Researcher: The target is an NADH:ubiquinone oxidoreductase intermediate-associated protein 30 domain-containing protein from Gammaproteobacteria.

Target sequence: MKYILIFLTSICLNTFAMNEWFAYTDNVMGGKSELVAQQNQDVIKLSGTVSTKNNGGFVRLATNPNIASNDIKGIRFLAKGNNEVYDLHVSLKGMKMPPWSFFSKKFSVRDEWSEYQIEFTEFEKYGYSARSFNPKNIRELSFAGYGRDFTVDLELKDIELY

Starting nanobody, numbered sequentially along the chain: EVQLVESGGGVVQPGGSLRLSCAASGFTSSRANPYWYRQAAGIERELIAAIASDGYANYVDSVKGRFTISRDNSENTMYLQMNSLRAEDTGLYYCARERRLRGNEVRRSGLIWGQGTLVTVSS

Modeller: The structures and their effects on binding are all computed predictions, not measurements.

Researcher: What does D54Y do, in the binder's CDR2?

Modeller: It is predicted to be very harmful, so the starting design remains the running best. Binder Asp54 forms a salt bridge with target Arg139, hydrogen-bonds to the Gly94 backbone and rests against Lys93. Tyrosine removes the charge and adds bulk, probably a poor match for this basic patch. No reliable pose emerges, so its own contacts are unknown.

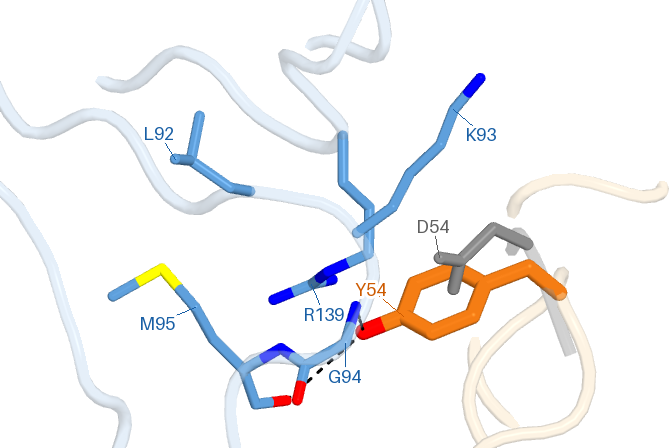
D54Y near target Lys93, Gly94 and Arg139, with the old side chain gray, the new one orange and target residues blue. These views use one predicted model apiece and draw its polar contacts as dashes; the text counts only contacts that most of the models share.

Researcher: And L111Y, in CDR3?

Modeller: That design is predicted to bind far more weakly and is dropped. Binder Leu111 makes a hydrophobic contact with target Val28. A larger ring with a polar tip may not fit there, though the edited binder cannot be placed with enough confidence to tell.

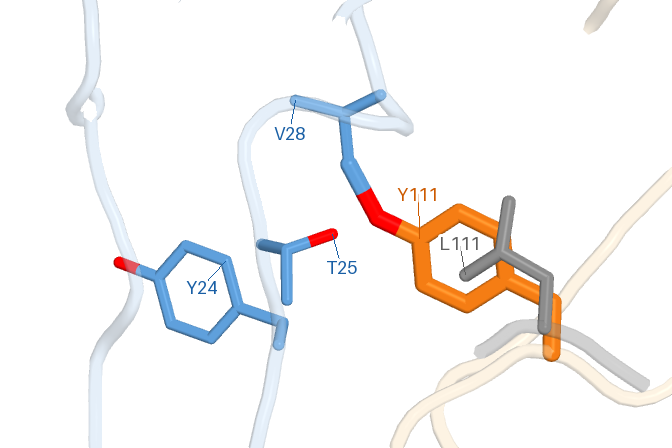
L111Y beside target Tyr24, Thr25 and Val28.

Researcher: What about N104G and S109A together, both in CDR3?

Modeller: The pair is predicted to be helpful and becomes the running best. Binder Asn104 hydrogen-bonds to the backbone of target Gln41, whereas Gly104 pairs backbone to backbone with target Gln39, perhaps because glycine lets the loop turn differently. Binder Ala109 gives up serine's extra hydrogen bond to target Leu35, but keeps the backbone pairing there and adds Tyr24 to its packing against Ala23 and Leu35. Elsewhere, binder Arg31 and Ala32 reach target Phe22, and binder Arg108 gains a salt bridge with target Glu34. Neither edit can take the credit alone.

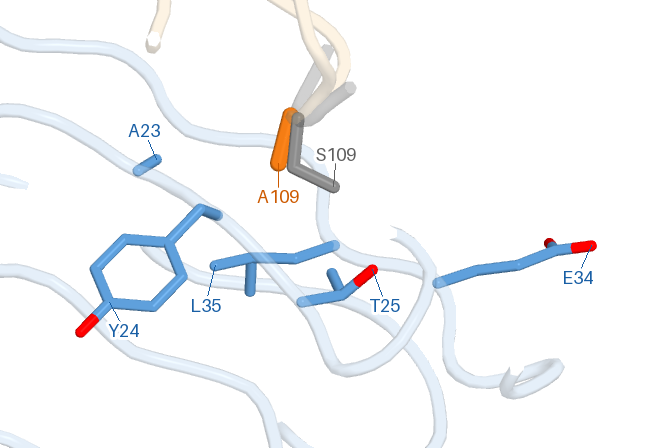
S109A with target Ala23, Tyr24 and Leu35.

Researcher: On that background, how does L101Y in CDR3 fare?

Modeller: Predicted binding is about the same, and the running best stands. Binder Leu101 shares a backbone hydrogen bond with target Trp21 and nestles against Trp21, Phe22, Ala23 and Ala37. Tyrosine holds no consistent contact, and the binder's newly gained links to Phe22 and Gln39 disappear. However, binder Val106 moves onto target Trp21, Phe22 and Ala23, which may compensate by covering much of the same hydrophobic surface.

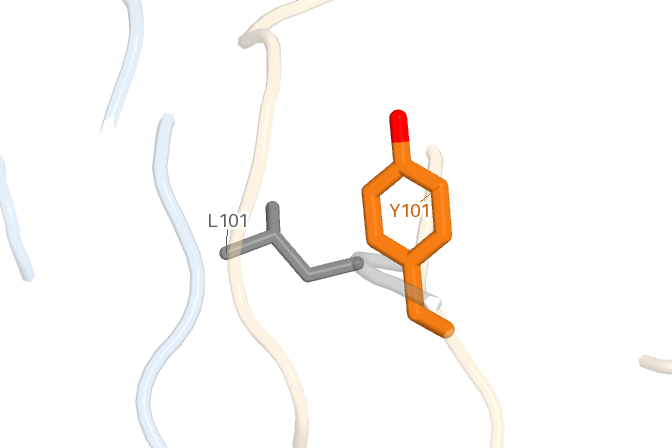
L101Y, with the old binder overlaid on the new pose and no target residue near enough to draw.

Researcher: What happens with S53G, in CDR2?

Modeller: It is predicted to be harmless, but brings no gain and is not kept. Glycine lacks the hydroxyl of binder Ser53, and the hydrogen bond to target Asn64 goes. Other contacts fade, including the salt bridge from binder Arg31 to target Glu20, while binder Asn58 picks up target Lys96. The serine's bond appears dispensable.

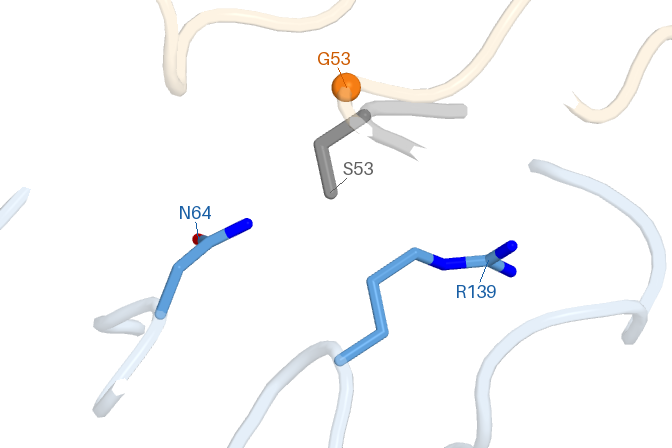
S53G near target Asn64 and Arg139.

Researcher: And A52G in CDR2 with L111F in CDR3?

Modeller: Together they are predicted to be harmful, so neither carries forward. Binder Ala52 sits against target Met97 and Arg139, which glycine only grazes. Binder Phe111 still meets target Val28, as leucine does, but binder Tyr35 loses that contact. New contacts with target Lys96 and Leu61 do not make up the difference. The missing methyl, the larger ring or both could be responsible.

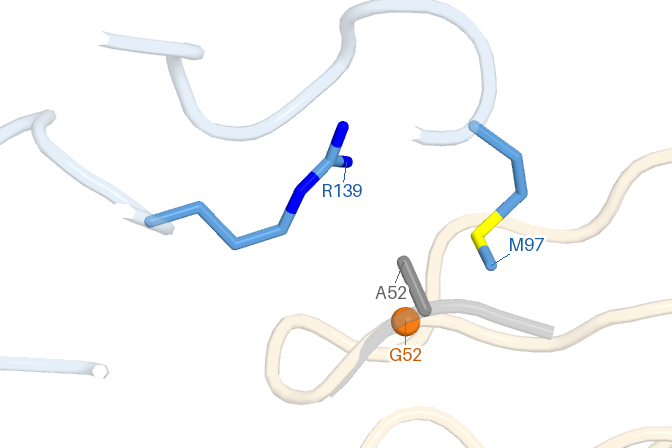
A52G beside target Met97 and Arg139.

Researcher: What does E98L do, early in CDR3?

Modeller: This design is predicted to bind more tightly and takes over as the running best. Binder Glu98 lies against target Phe22, with its negative charge close to target Glu140. Leucine keeps the Phe22 contact and also reaches Tyr24. The gain probably comes from relieving charge repulsion, giving the aromatic rings a hydrophobic partner, or both.

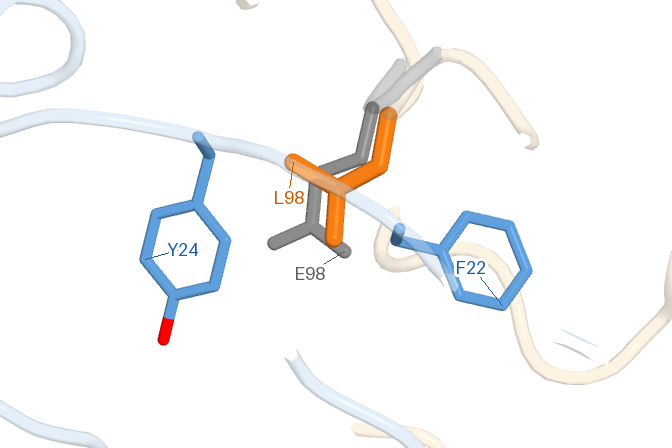
E98L with target Phe22 and Tyr24.

Researcher: How about G103I, further along that loop?

Modeller: The edit is predicted to be neutral, so glycine stays. Binder Gly103 scarcely reaches target Gln39, while isoleucine packs against it. Binder Leu101 also gains target Gln39 but loses Ala23. Extra hydrophobic contact with a polar residue seems to offer little here.

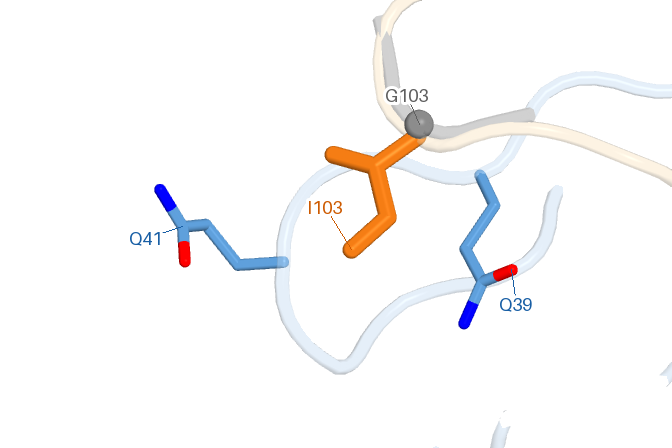
G103I near target Gln39 and Gln41.

Researcher: What comes of L101F with E105Q, both in CDR3?

Modeller: The design is predicted to bind more weakly and is set aside. Binder Phe101 keeps leucine's backbone bond to target Trp21 and its packing with Trp21 and Ala37, but trades Phe22 and Ala23 for Gln38, Gln39 and Ile44. Binder residue 105 only skims target Ala37 through Gln39 in either form. Leaving Phe22 and Ala23 may be the cost, although the charge change cannot be excluded.

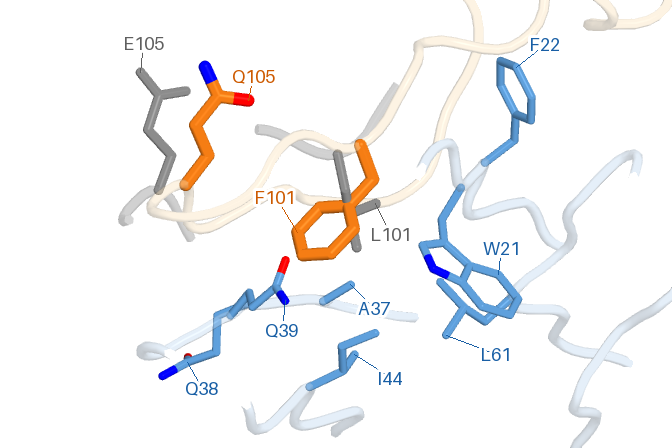
L101F and E105Q with target Trp21, Phe22, Ala37, Gln38, Gln39 and Ile44.

Researcher: And G103P, in the same loop?

Modeller: Proline is predicted to be harmless, leaving the running best unchanged. Like glycine, it just brushes target Gln39. Binder Asn33 and Asn58 lose touch with target Met97, and binder Leu101 with target Ala23, at no evident cost. Position 103 apparently does not need glycine's flexibility.

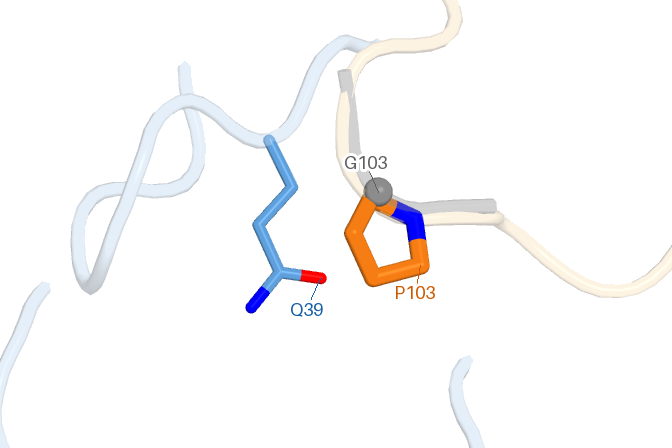
G103P beside target Gln39.

Researcher: R107D reverses a charge in CDR3. What follows?

Modeller: Predicted binding hardly moves, and arginine is retained. Either residue hydrogen-bonds through its backbone to the backbone of target Ala37, which probably explains why the side chain's charge matters so little. Binder Asn58 again loses its contact with target Met97.

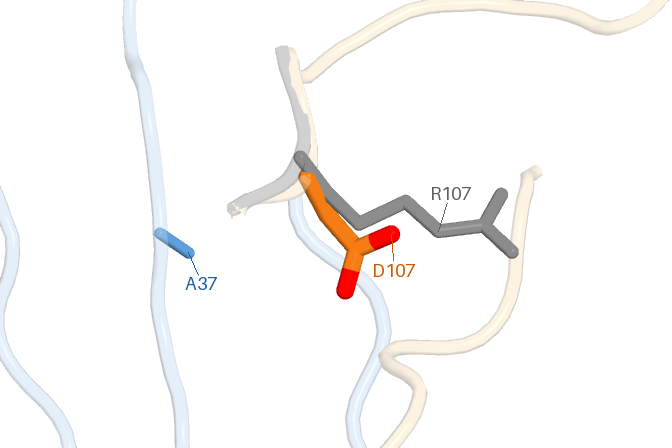
R107D next to target Ala37.

Researcher: What about the CDR3 pair L98P and A109S?

Modeller: It is predicted to be very harmful and is discarded. Binder Leu98 presses against target Phe22 and Tyr24, which proline hardly reaches. Binder Ser109 regains its extra hydrogen bond to target Leu35 but loses Tyr24, so both positions stop packing against that ring. Proline may also distort the base of the loop. Added contacts with target Asn64 and Leu61 do not rescue the design, and the two edits' effects cannot be separated.

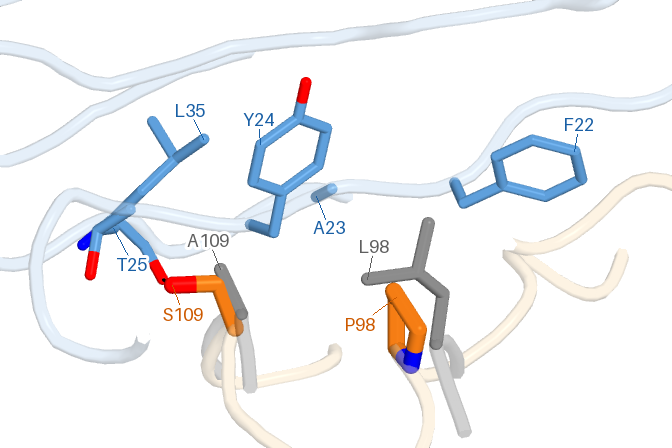
L98P and A109S with target Phe22, Ala23, Tyr24 and Leu35.

Researcher: How do R99K and G110A fare, also in CDR3?

Modeller: They are predicted to make no real difference and are not adopted. Binder residue 99, whether arginine or lysine, has only marginal contact with target Trp21 through Ala23. Binder Gly110 grazes target Ala23, and alanine there finds no lasting partner. Such mild edits at the fringe of the interface probably have little to disturb.

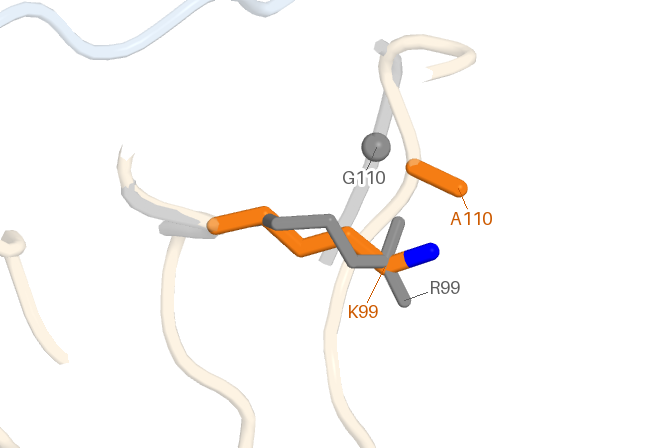
R99K and G110A, with no target residue close enough to show.

Researcher: And R31T in CDR1 with R100K in CDR3?

Modeller: This combination is predicted to be harmless, and the running best holds. Both binder arginines form salt bridges with target Glu20, and both bridges vanish. Binder Thr31 hydrogen-bonds to Glu20 instead and stays against target Phe22 and Asn64, though without the bond to the Asn64 backbone. Binder Lys100 still lies along target Glu20 and Phe22. The preserved packing, plus new contacts from binder Asn58 to target Lys96 and the Met97 backbone, may offset the losses.

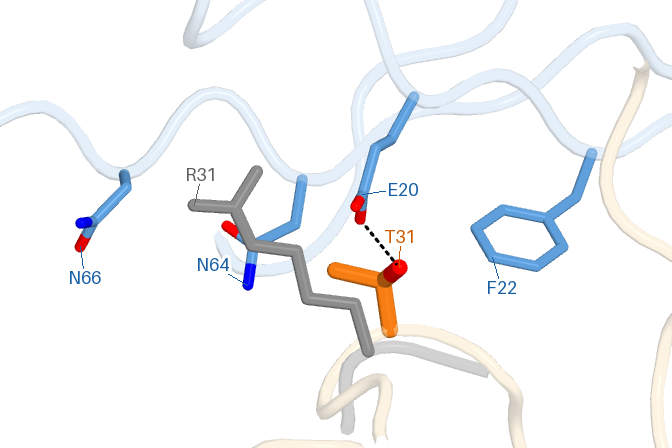
R31T near target Glu20, Phe22 and Asn64.

Researcher: What do L98D and G104N do in CDR3?

Modeller: With these edits the nanobody is predicted to bind more weakly, so neither is kept. Binder Asp98 touches target Phe22 but loses Tyr24, and it returns a negative charge to that site. Binder Asn104 swaps glycine's bond with target Gln39 for one with Gln41, although binder Glu105 now pairs with the Gln39 backbone. Binder Arg31 and Ala32 leave target Phe22, and binder Ser53 loses its bond to target Asn64. Either edit could contribute.

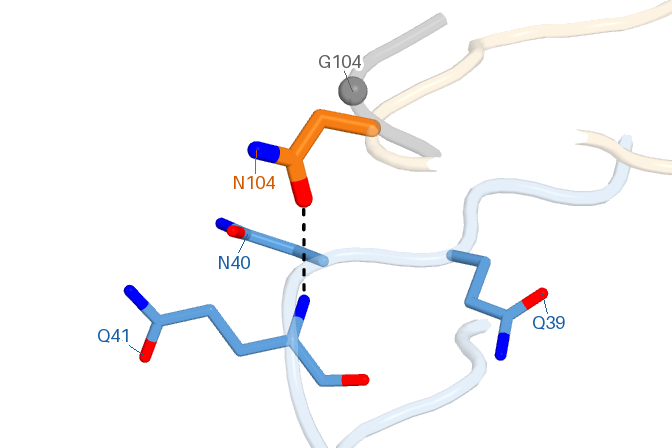
G104N with target Gln39, Asn40 and Gln41.

Researcher: Which design is best overall?

Modeller: The one carrying E98L, N104G and S109A. It is predicted to bind far more tightly than the start, with a confidently modelled interface.

Its sequence is: EVQLVESGGGVVQPGGSLRLSCAASGFTSSRANPYWYRQAAGIERELIAAIASDGYANYVDSVKGRFTISRDNSENTMYLQMNSLRAEDTGLYYCARLRRLRGGEVRRAGLIWGQGTLVTVSS

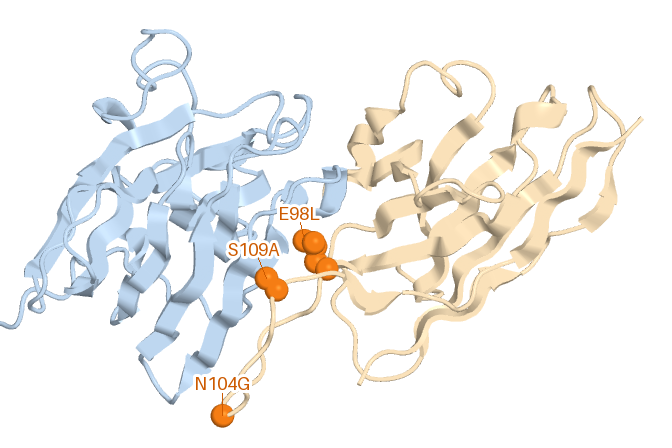
The final complex, with the target pale blue, the binder pale orange and the E98L, N104G and S109A sites as orange spheres.

Researcher: So what does this target want from a binder?

Modeller: The predictions favor a CDR3 that covers target Trp21 through Tyr24 with aliphatic side chains and pairs its backbone with target Trp21, Leu35, Ala37 and Gln39. Leucine at binder position 98 has the clearest support, while Gly104 and Ala109 are favored as a pair. Leucine also suits binder positions 101 and 111, where no design with an aromatic replacement does better. In CDR2, the predictions favor Asp54 facing target Arg139 and, less certainly, Ala52 against target Met97.

They argue against tyrosine at binder positions 54 and 111 and against negative charge at 98. Proline at 98 is also suspect, though it appears only alongside another edit. Binder positions 31, 53, 99, 100, 103, 107 and 110 tolerate the edits tried, with no predicted gain.